# Reading a minibinder's interface with a Bacteroidota acetyltransferase

The starting design is a 73-residue minibinder that rests its first two helices, and the loop between them, against an acetyltransferase from Bacteroidota. All structures and binding outcomes here are predictions, with no experiments behind them.

Target sequence: MVTPFSIQIQLENSQVRLIPVQQDDFERLYAVAKDPRVWEQHPNKNRFERSVFENFFEGALLSKGAYLIQDKHSNEILGSTRFYNYNADEKAIFIGYTFYGTKTWGQGINPQVKKMMLDYVFDHVDIVYFHVGNTNERSKKAMEKLGAKKVRLEEVAYHGEPNRINVLYAIRKEAYRDR

Starting design: SEEEQQEALNSLMFEVADLFKSESDRAKAFAYMKKNAKTVEELLKLLKEKDFNNKLKSMMSPEGVKKLEEILQ

Predicted starting complex, target first:
């Protein structure tokens, strides 16, 4: 389904910049992703392996909705996130494939990134979906604090990787804007 | 080098895939090219095959078609 709005627009606030991922960004992003601790809570814990991350990055490029997350002051790459799987019938899109280097954890970066993405995309869609690993209680709590509602369990096909069972969460535009 | 040849092949496949507006069409086109071409020469031959070329163009905007023709000249 074709997205009728841009998912390749740079977004930023006072601290971070979201920059559309390009083909020549592989090594900069892999420098963050090669730490196995990054992936301990993710569906595929093996994404730190170069060949596995090549498949992850392939999916990022093909989505056209993947971003580098950059610290505005140091210009360091902190991690990545992605808009993907637009559904025109529901006017819905997914946010996911989000990871950060361990030095970024606990610094309040992810809430800012989520806010920038949601503020932008809710001008264009009615629903944002997330997949969270079934055993990832920290992410489930984060989804609840974000105002996302659990919808169902489902099998998820990740690009170039085995299918995984995840919890589907949804945030509706009206609920987000009423906060 | 072999690495340089693989990088050139990958770059061309992404350039062609970028001509499609939907994520699913980009993924399908990329997977087909990756499965059926191991070198840039093989990929260019694949993209020029009548049935495949016609199928790709039917899934592109006029601008995408122009860019594909430029790649293949």
């Amino acid at each position: 389904m074709v997205t009728p709005f841009s998912i390749q627009i740079q977004l930023e606030n006072s601290q971070v910049r979201l920059i559309p991922v390009q083909q020549d960004d592989f090594e900069r992003l892999y420098a963050v992703a090669k730490d196995p601790r990054v992936w301990e809570q993710h569906p595929n814990k093996n994404r730190f392996e170069r060949s596995v991350f090549e498949n992850f990055f392939e999916g990022a490029l093909l989505s056209k909705g993947a971003y580098l997350i950059q610290d505005k002051h140091s210009n360091e790459i902190l991690g990545s996130t992605r808009f993907y799987n637009y559904n025109a019938d529901e006017k819905a899109i997914f946010i996911g494939y989000t990871f950060y280097g361990t030095k970024t954890w606990g610094q309040g970066i992810n809430p800012q990134v989520k806010k920038m993405m949601l503020d932008y995309v809710f001008d264009h869609v009615d629903i944002v979906y997330f997949h969270v690993g079934n055993t990832n209680e920290r992410s489930k709590k984060a989804m609840e604090k974000l105002g996302a509602k659990k919808v169902r369990l489902e099998e998820v096909a990740y690009h170039g990787e085995p299918n995984r069972i995840n919890v589907l969460y949804a945030i509706r535009k009206e609920a987000y804007r009423d906060r | 080098s072999e690495e340089e040849q693989q990088e050139a092949l990958n770059s061309l496949m992404f350039e062609v895939a970028d001509l499609f507006k939907s994520e699913s069409d980009r993924a399908k086109a990329f997977a087909y090219m990756k499965k059926n071409a191991k070198t840039v020469e093989e990929l260019l031959k694949l993209l020029k095959e009548k049935d495949f070329n016609n199928k790709l163009k039917s899934m592109m905007s006029p601008e995408g078609v122009k860019k594909l023709e430029e790649i293949l000249q």

The binder's Phe14, Arg26 and Phe30 gather around the target's Leu62. Binder Asp18 and Lys34 form salt bridges with target Lys64 and Glu58, respectively. Each step swaps binder residues in the template, the best design so far, and is judged against it.

## Step 1

Problem: Label the swap of arginine 26 to valine as gain, loss or neutral for binding.

Solution: A large predicted loss. From helix 2, Arg26 hydrogen-bonds to the target backbone at Leu62 and Ser63. Valine is short and its side chain cannot donate hydrogen bonds, which may explain why the variant has no reliable placement.

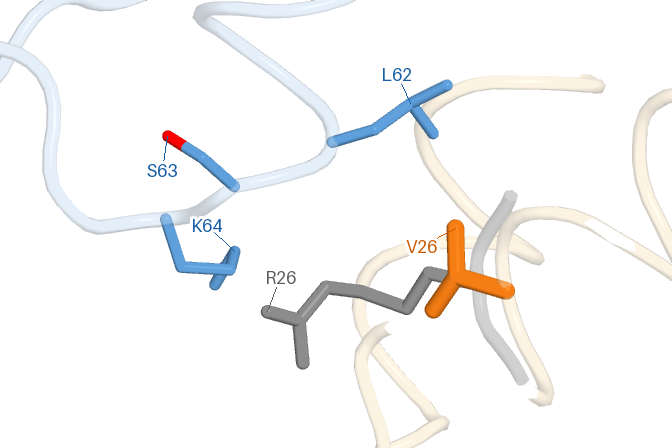
Arginine 26 (gray) to valine (orange), overlaid on the template's pose, with target Leu62, Ser63 and Lys64 (blue). Here and below, any dashes link polar atoms that lie close in one sampled model; a bond that most other predictions lack is treated as absent in the text.

## Step 2

Problem: True or false: asparagine 10 to lysine would boost affinity.

Solution: True, predicted affinity goes up. Asn10, in helix 1, only grazes target Gln23. Lysine also brushes target Glu54 and Glu58, whose negative charges probably attract it. This variant becomes the template.

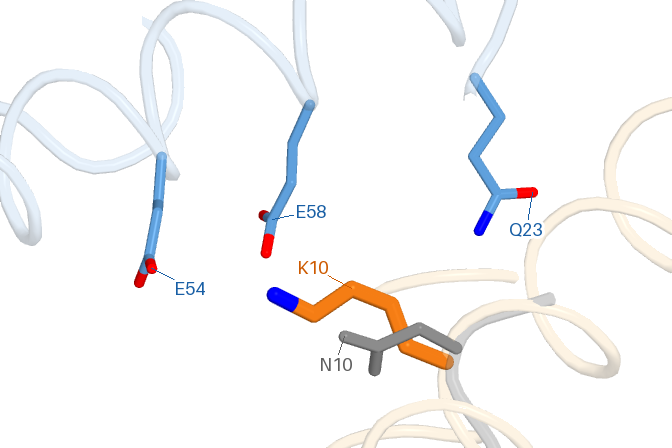
Asparagine 10 to lysine, with target Gln23, Glu54 and Glu58.

## Step 3

Problem: Describe the effect of phenylalanine 14 to arginine with arginine 26 to isoleucine.

Solution: Decline, predicted to be steep. Phe14, in helix 1, nestles against target Gln23, Glu58, Leu61 and Leu62. The variant lacks both that ring and Arg26's hydrogen bonds, and finds no convincing fit. Either swap could be responsible.

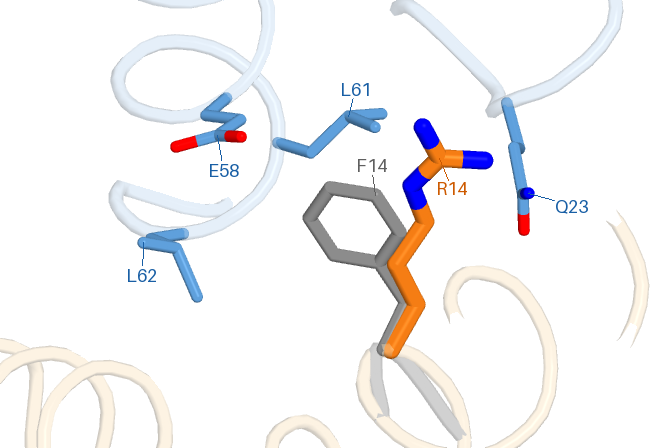
Phenylalanine 14 to arginine, overlaid on the template's pose, with target Gln23, Glu58, Leu61 and Leu62.

## Step 4

Problem: Is glutamate 23 to serine with arginine 26 to histidine predicted to strengthen binding?

Solution: No, predicted binding is far weaker. Glu23, in helix 2, lies against target Ser63 and Tyr84 and hydrogen-bonds to the backbone of Asn85. Both replacements may be too short to reach the target backbone, and the variant's position is uncertain.

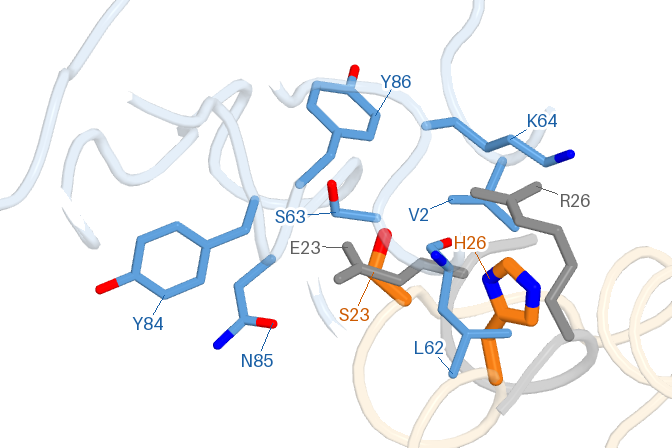
Glutamate 23 to serine and arginine 26 to histidine, with target Leu62, Ser63, Tyr84 and Asn85.

## Step 5

Problem: Does arginine 26 to glutamine with phenylalanine 30 to arginine improve complementarity?

Solution: No, modelled binding worsens sharply, leaving no dependable pose. Phe30, in helix 2, covers target Glu58 and Leu62. A charge may suit that leucine poorly, but losing Arg26 could be enough by itself.

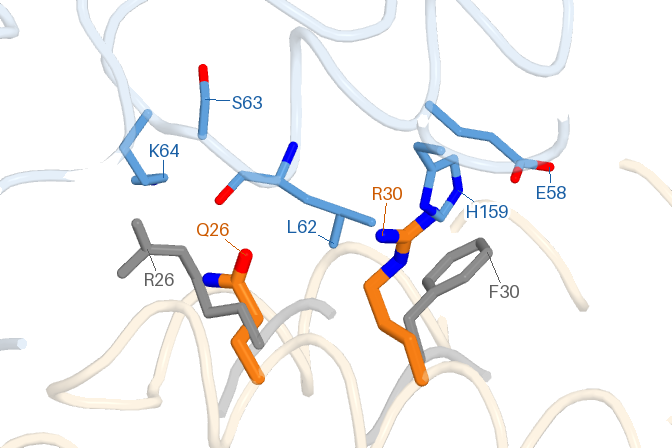
Arginine 26 to glutamine and phenylalanine 30 to arginine, overlaid on the template's pose, with target Glu58, Leu62 and Ser63.

## Step 6

Problem: Is methionine 59 to glutamine a gain, a loss or neutral?

Solution: Neutral, as predicted binding hardly moves. Neither side chain, out in helix 4, keeps contact with the target. Near target Lys64, binder Asp18 trades its salt bridge for a backbone hydrogen bond, and Arg26's like charge draws close. The swap is not kept.

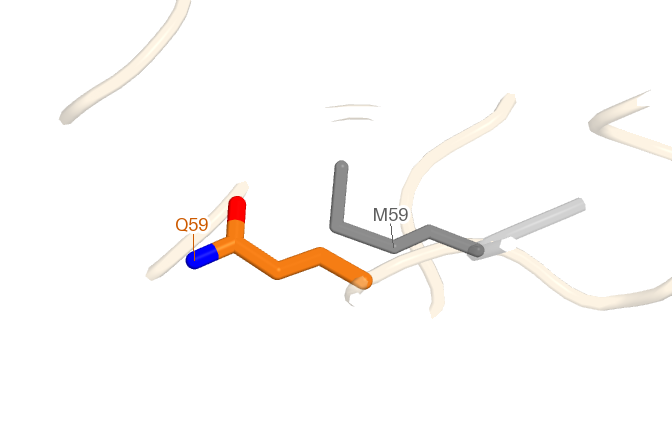
Methionine 59 to glutamine, with no target residue near enough to draw.

## Step 7

Problem: True or false: glutamate 7 to lysine would raise affinity.

Solution: True, computed affinity rises. Neither residue at this helix 1 position holds a target contact, but nearby Lys10 gains a salt bridge with target Glu58. Perhaps removing a neighbouring negative charge frees Lys10 to reach across. This variant becomes the template.

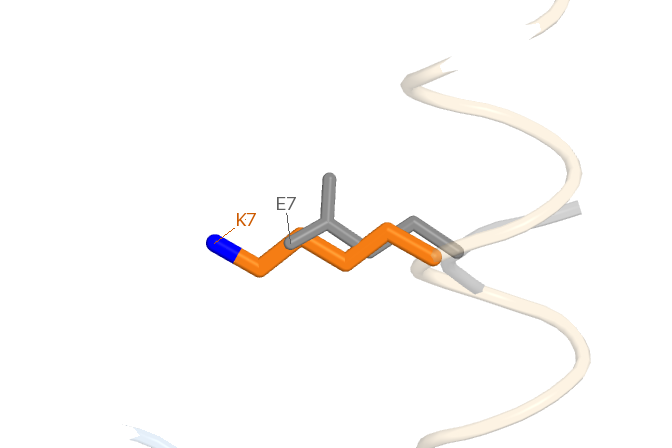
Glutamate 7 to lysine, with no target residue within drawing range.

## Step 8

Problem: What does serine 24 to glutamate do to binding?

Solution: Decline, and a large one in the prediction. Ser24, in helix 2, only skims target Met1, yet the variant cannot be placed reliably. So light a contact does not explain the result.

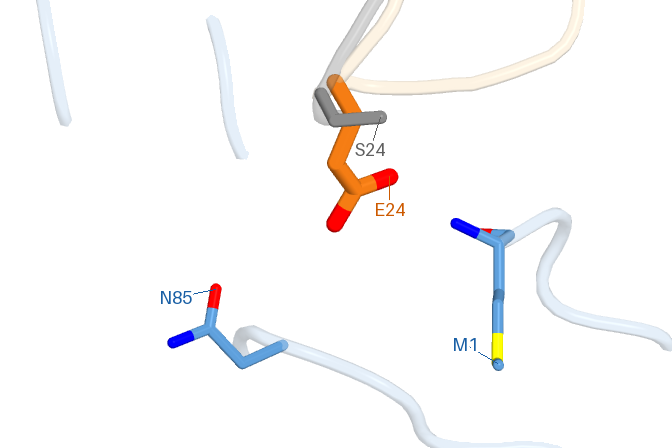
Serine 24 to glutamate, overlaid on the template's pose, with target Met1 and Asn85.

## Step 9

Problem: Is the phenylalanine 14 to asparagine variant predicted to bind more strongly?

Solution: No, it is expected to bind far more weakly, with no clear docking position. Small, polar asparagine probably cannot cover target Leu61 and Leu62 as the ring does. Unlike step 3, this isolates Phe14's importance.

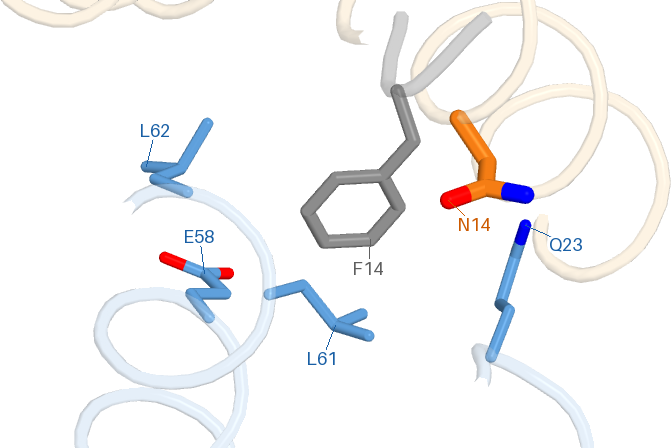
Phenylalanine 14 to asparagine, overlaid on the template's pose, with target Gln23, Glu58, Leu61 and Leu62.

## Step 10

Problem: Does glutamate 23 to lysine improve the fit at the interface?

Solution: No, predicted binding is much worse, and the pose becomes uncertain. Lysine's charged tip cannot accept the hydrogen bond that Glu23 likely takes from the backbone of target Asn85.

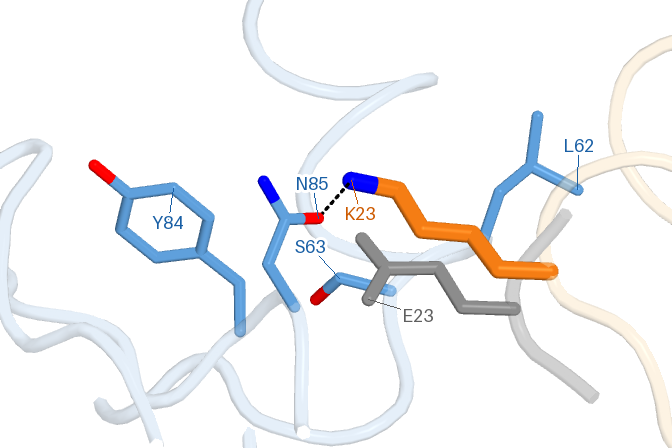
Glutamate 23 to lysine, with target Leu62, Ser63, Tyr84 and Asn85.

## Step 11

Problem: Label phenylalanine 14 to isoleucine with methionine 33 to arginine as gain, loss or neutral.

Solution: A heavy computed loss, without a trustworthy pose. Met33, in helix 2, has no lasting target contact, so suspicion falls on losing Phe14's broad ring over the target's leucines. Still, the two effects cannot be separated.

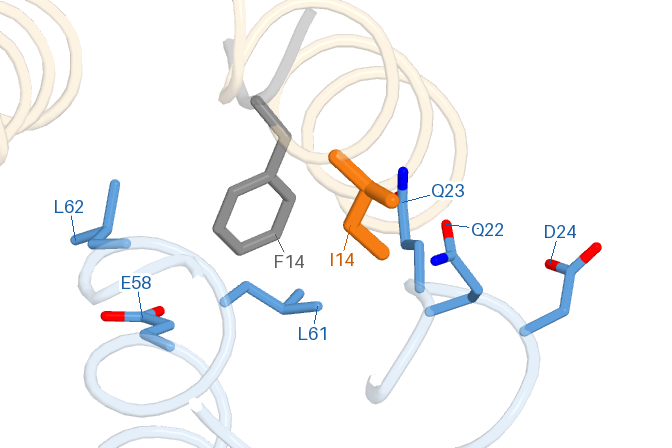
Phenylalanine 14 to isoleucine, overlaid on the template's pose, with target Gln23, Glu58, Leu61 and Leu62.

## Step 12

Problem: True or false: phenylalanine 20 to isoleucine with alanine 27 to arginine would boost affinity.

Solution: True, modelled affinity goes up. In helix 2, Ala27 hardly reaches target Leu62, whereas the longer arginine lies against it. Loop position 20 has no steady contact before or after. Binder Asp18 gains a backbone hydrogen bond to target Lys64, which Arg26's charge also approaches. The added packing plausibly helps, though neither swap is tested alone. Both enter the template.

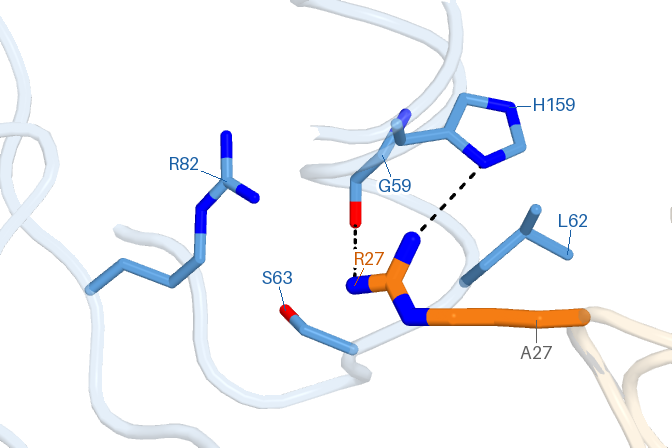
Alanine 27 to arginine, with target Gly59, Leu62, Ser63, Arg82 and His159.

## Step 13

Problem: Give a verdict on the effect of glutamate 23 to tryptophan with arginine 27 to threonine.

Solution: Decline, the prediction says. Tryptophan spreads over target Gly59, Leu62, Ser63, Tyr84 and Asn85 but lacks the hydrogen bond to Asn85. Position 27 leaves target Leu62 for His159, and the binder's loop releases target Met1 and Val2. The new packing apparently cannot repay these losses.

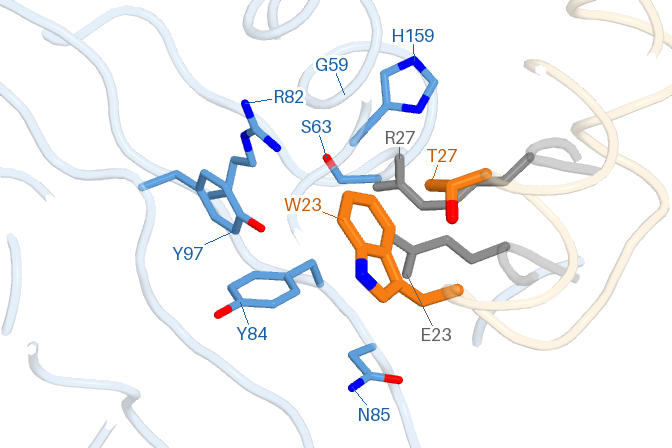
Glutamate 23 to tryptophan and arginine 27 to threonine, with target Ser63, Tyr84, Asn85 and His159.

## Step 14

Problem: Is the arginine 26 to leucine variant predicted to bind more tightly?

Solution: No, computed binding is far weaker, with no credible pose. Leucine removes a positive charge beside target Lys64 but cannot hydrogen-bond to the backbone of Leu62 and Ser63. Those bonds seem to outweigh any repulsion.

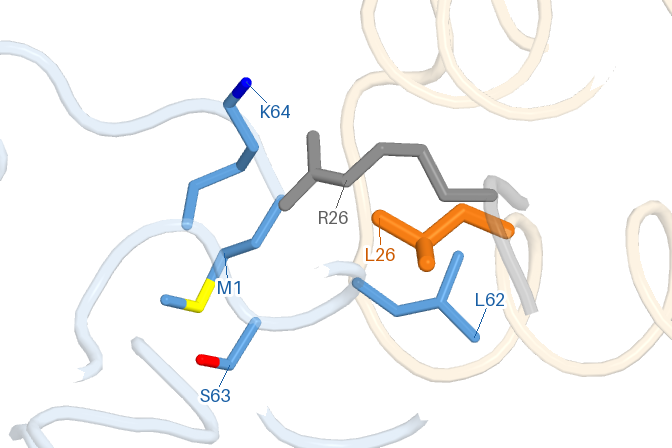
Arginine 26 to leucine, with target Met1, Leu62, Ser63 and Lys64.

## Step 15

Problem: Does aspartate 18 to threonine improve complementarity?

Solution: No, predicted binding is about the same. In helix 1, threonine keeps the backbone hydrogen bond to target Lys64 and adds packing there, while binder Ser22 loses touch with target Met1. The negative charge seems dispensable, but the template keeps Asp18.

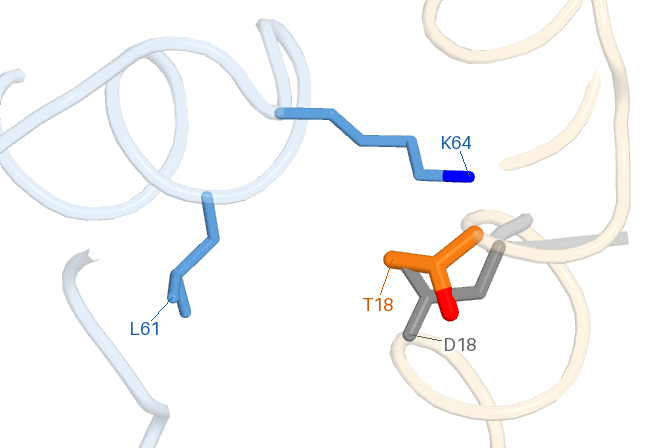
Aspartate 18 to threonine, with target Leu61 and Lys64.

## Step 16

Problem: Label phenylalanine 30 to leucine as gain, loss or neutral.

Solution: A predicted loss. Leucine still meets target Glu58 and Leu62, and binder Arg27 picks up target His159. However, binder Lys10 loses its salt bridge and Glu23 leaves target Tyr84, suggesting that the smaller side chain shifts how the binder sits.

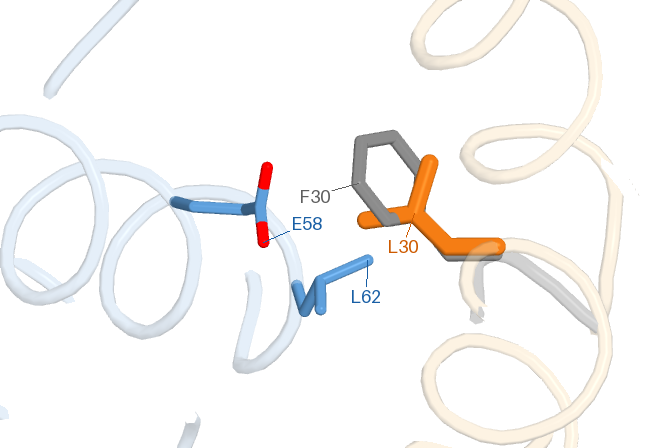
Phenylalanine 30 to leucine, with target Glu58 and Leu62.

## Step 17

Problem: True or false: serine 11 to alanine would boost affinity.

Solution: False; predicted affinity stays about level. Either side chain at this helix 1 position only grazes target Gln23, so the hydroxyl probably adds little. The template keeps Ser11.

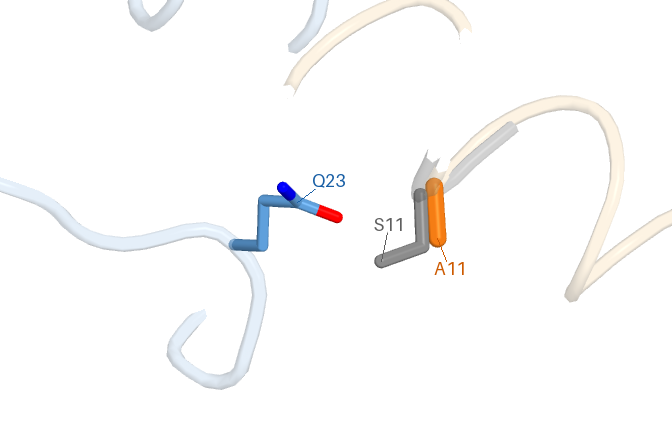
Serine 11 to alanine, with target Gln23.

## What this target wants from a binder

The best design comes from step 12 and carries Lys7, Lys10, Ile20 and Arg27. It is predicted to bind far better than the start, with a confidently modelled interface.

Final design: SEEEQQKALKSLMFEVADLIKSESDRRKAFAYMKKNAKTVEELLKLLKEKDFNNKLKSMMSPEGVKKLEEILQ

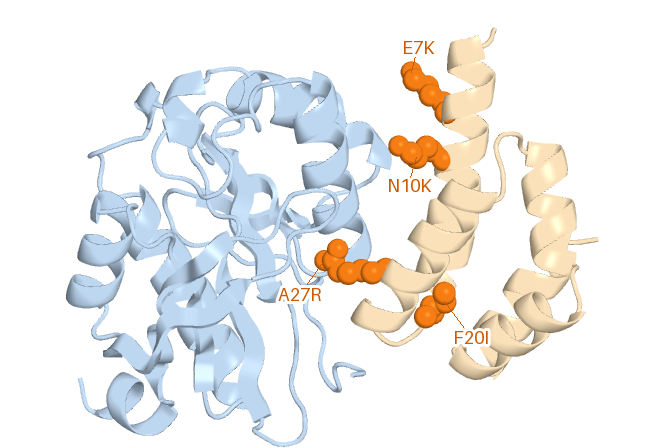
The final complex, with the target pale blue, the binder pale orange and side chains that differ from the start as orange spheres.

The predictions favor a binder built around the target's Leu62. Phenylalanines at binder positions 14 and 30 supply broad nonpolar packing, while Arg26 and Glu23 hydrogen-bond to the target backbone. They also favor lysines at binder positions 7 and 10, with Lys10 joining Lys34 at target Glu58, and the pairing of Ile20 with Arg27.

Binder positions 11, 18 and 59 tolerate the swaps tried. The predictions argue against shrinking either interface ring, replacing Arg26, reversing the charge at 23 or placing glutamate at 24.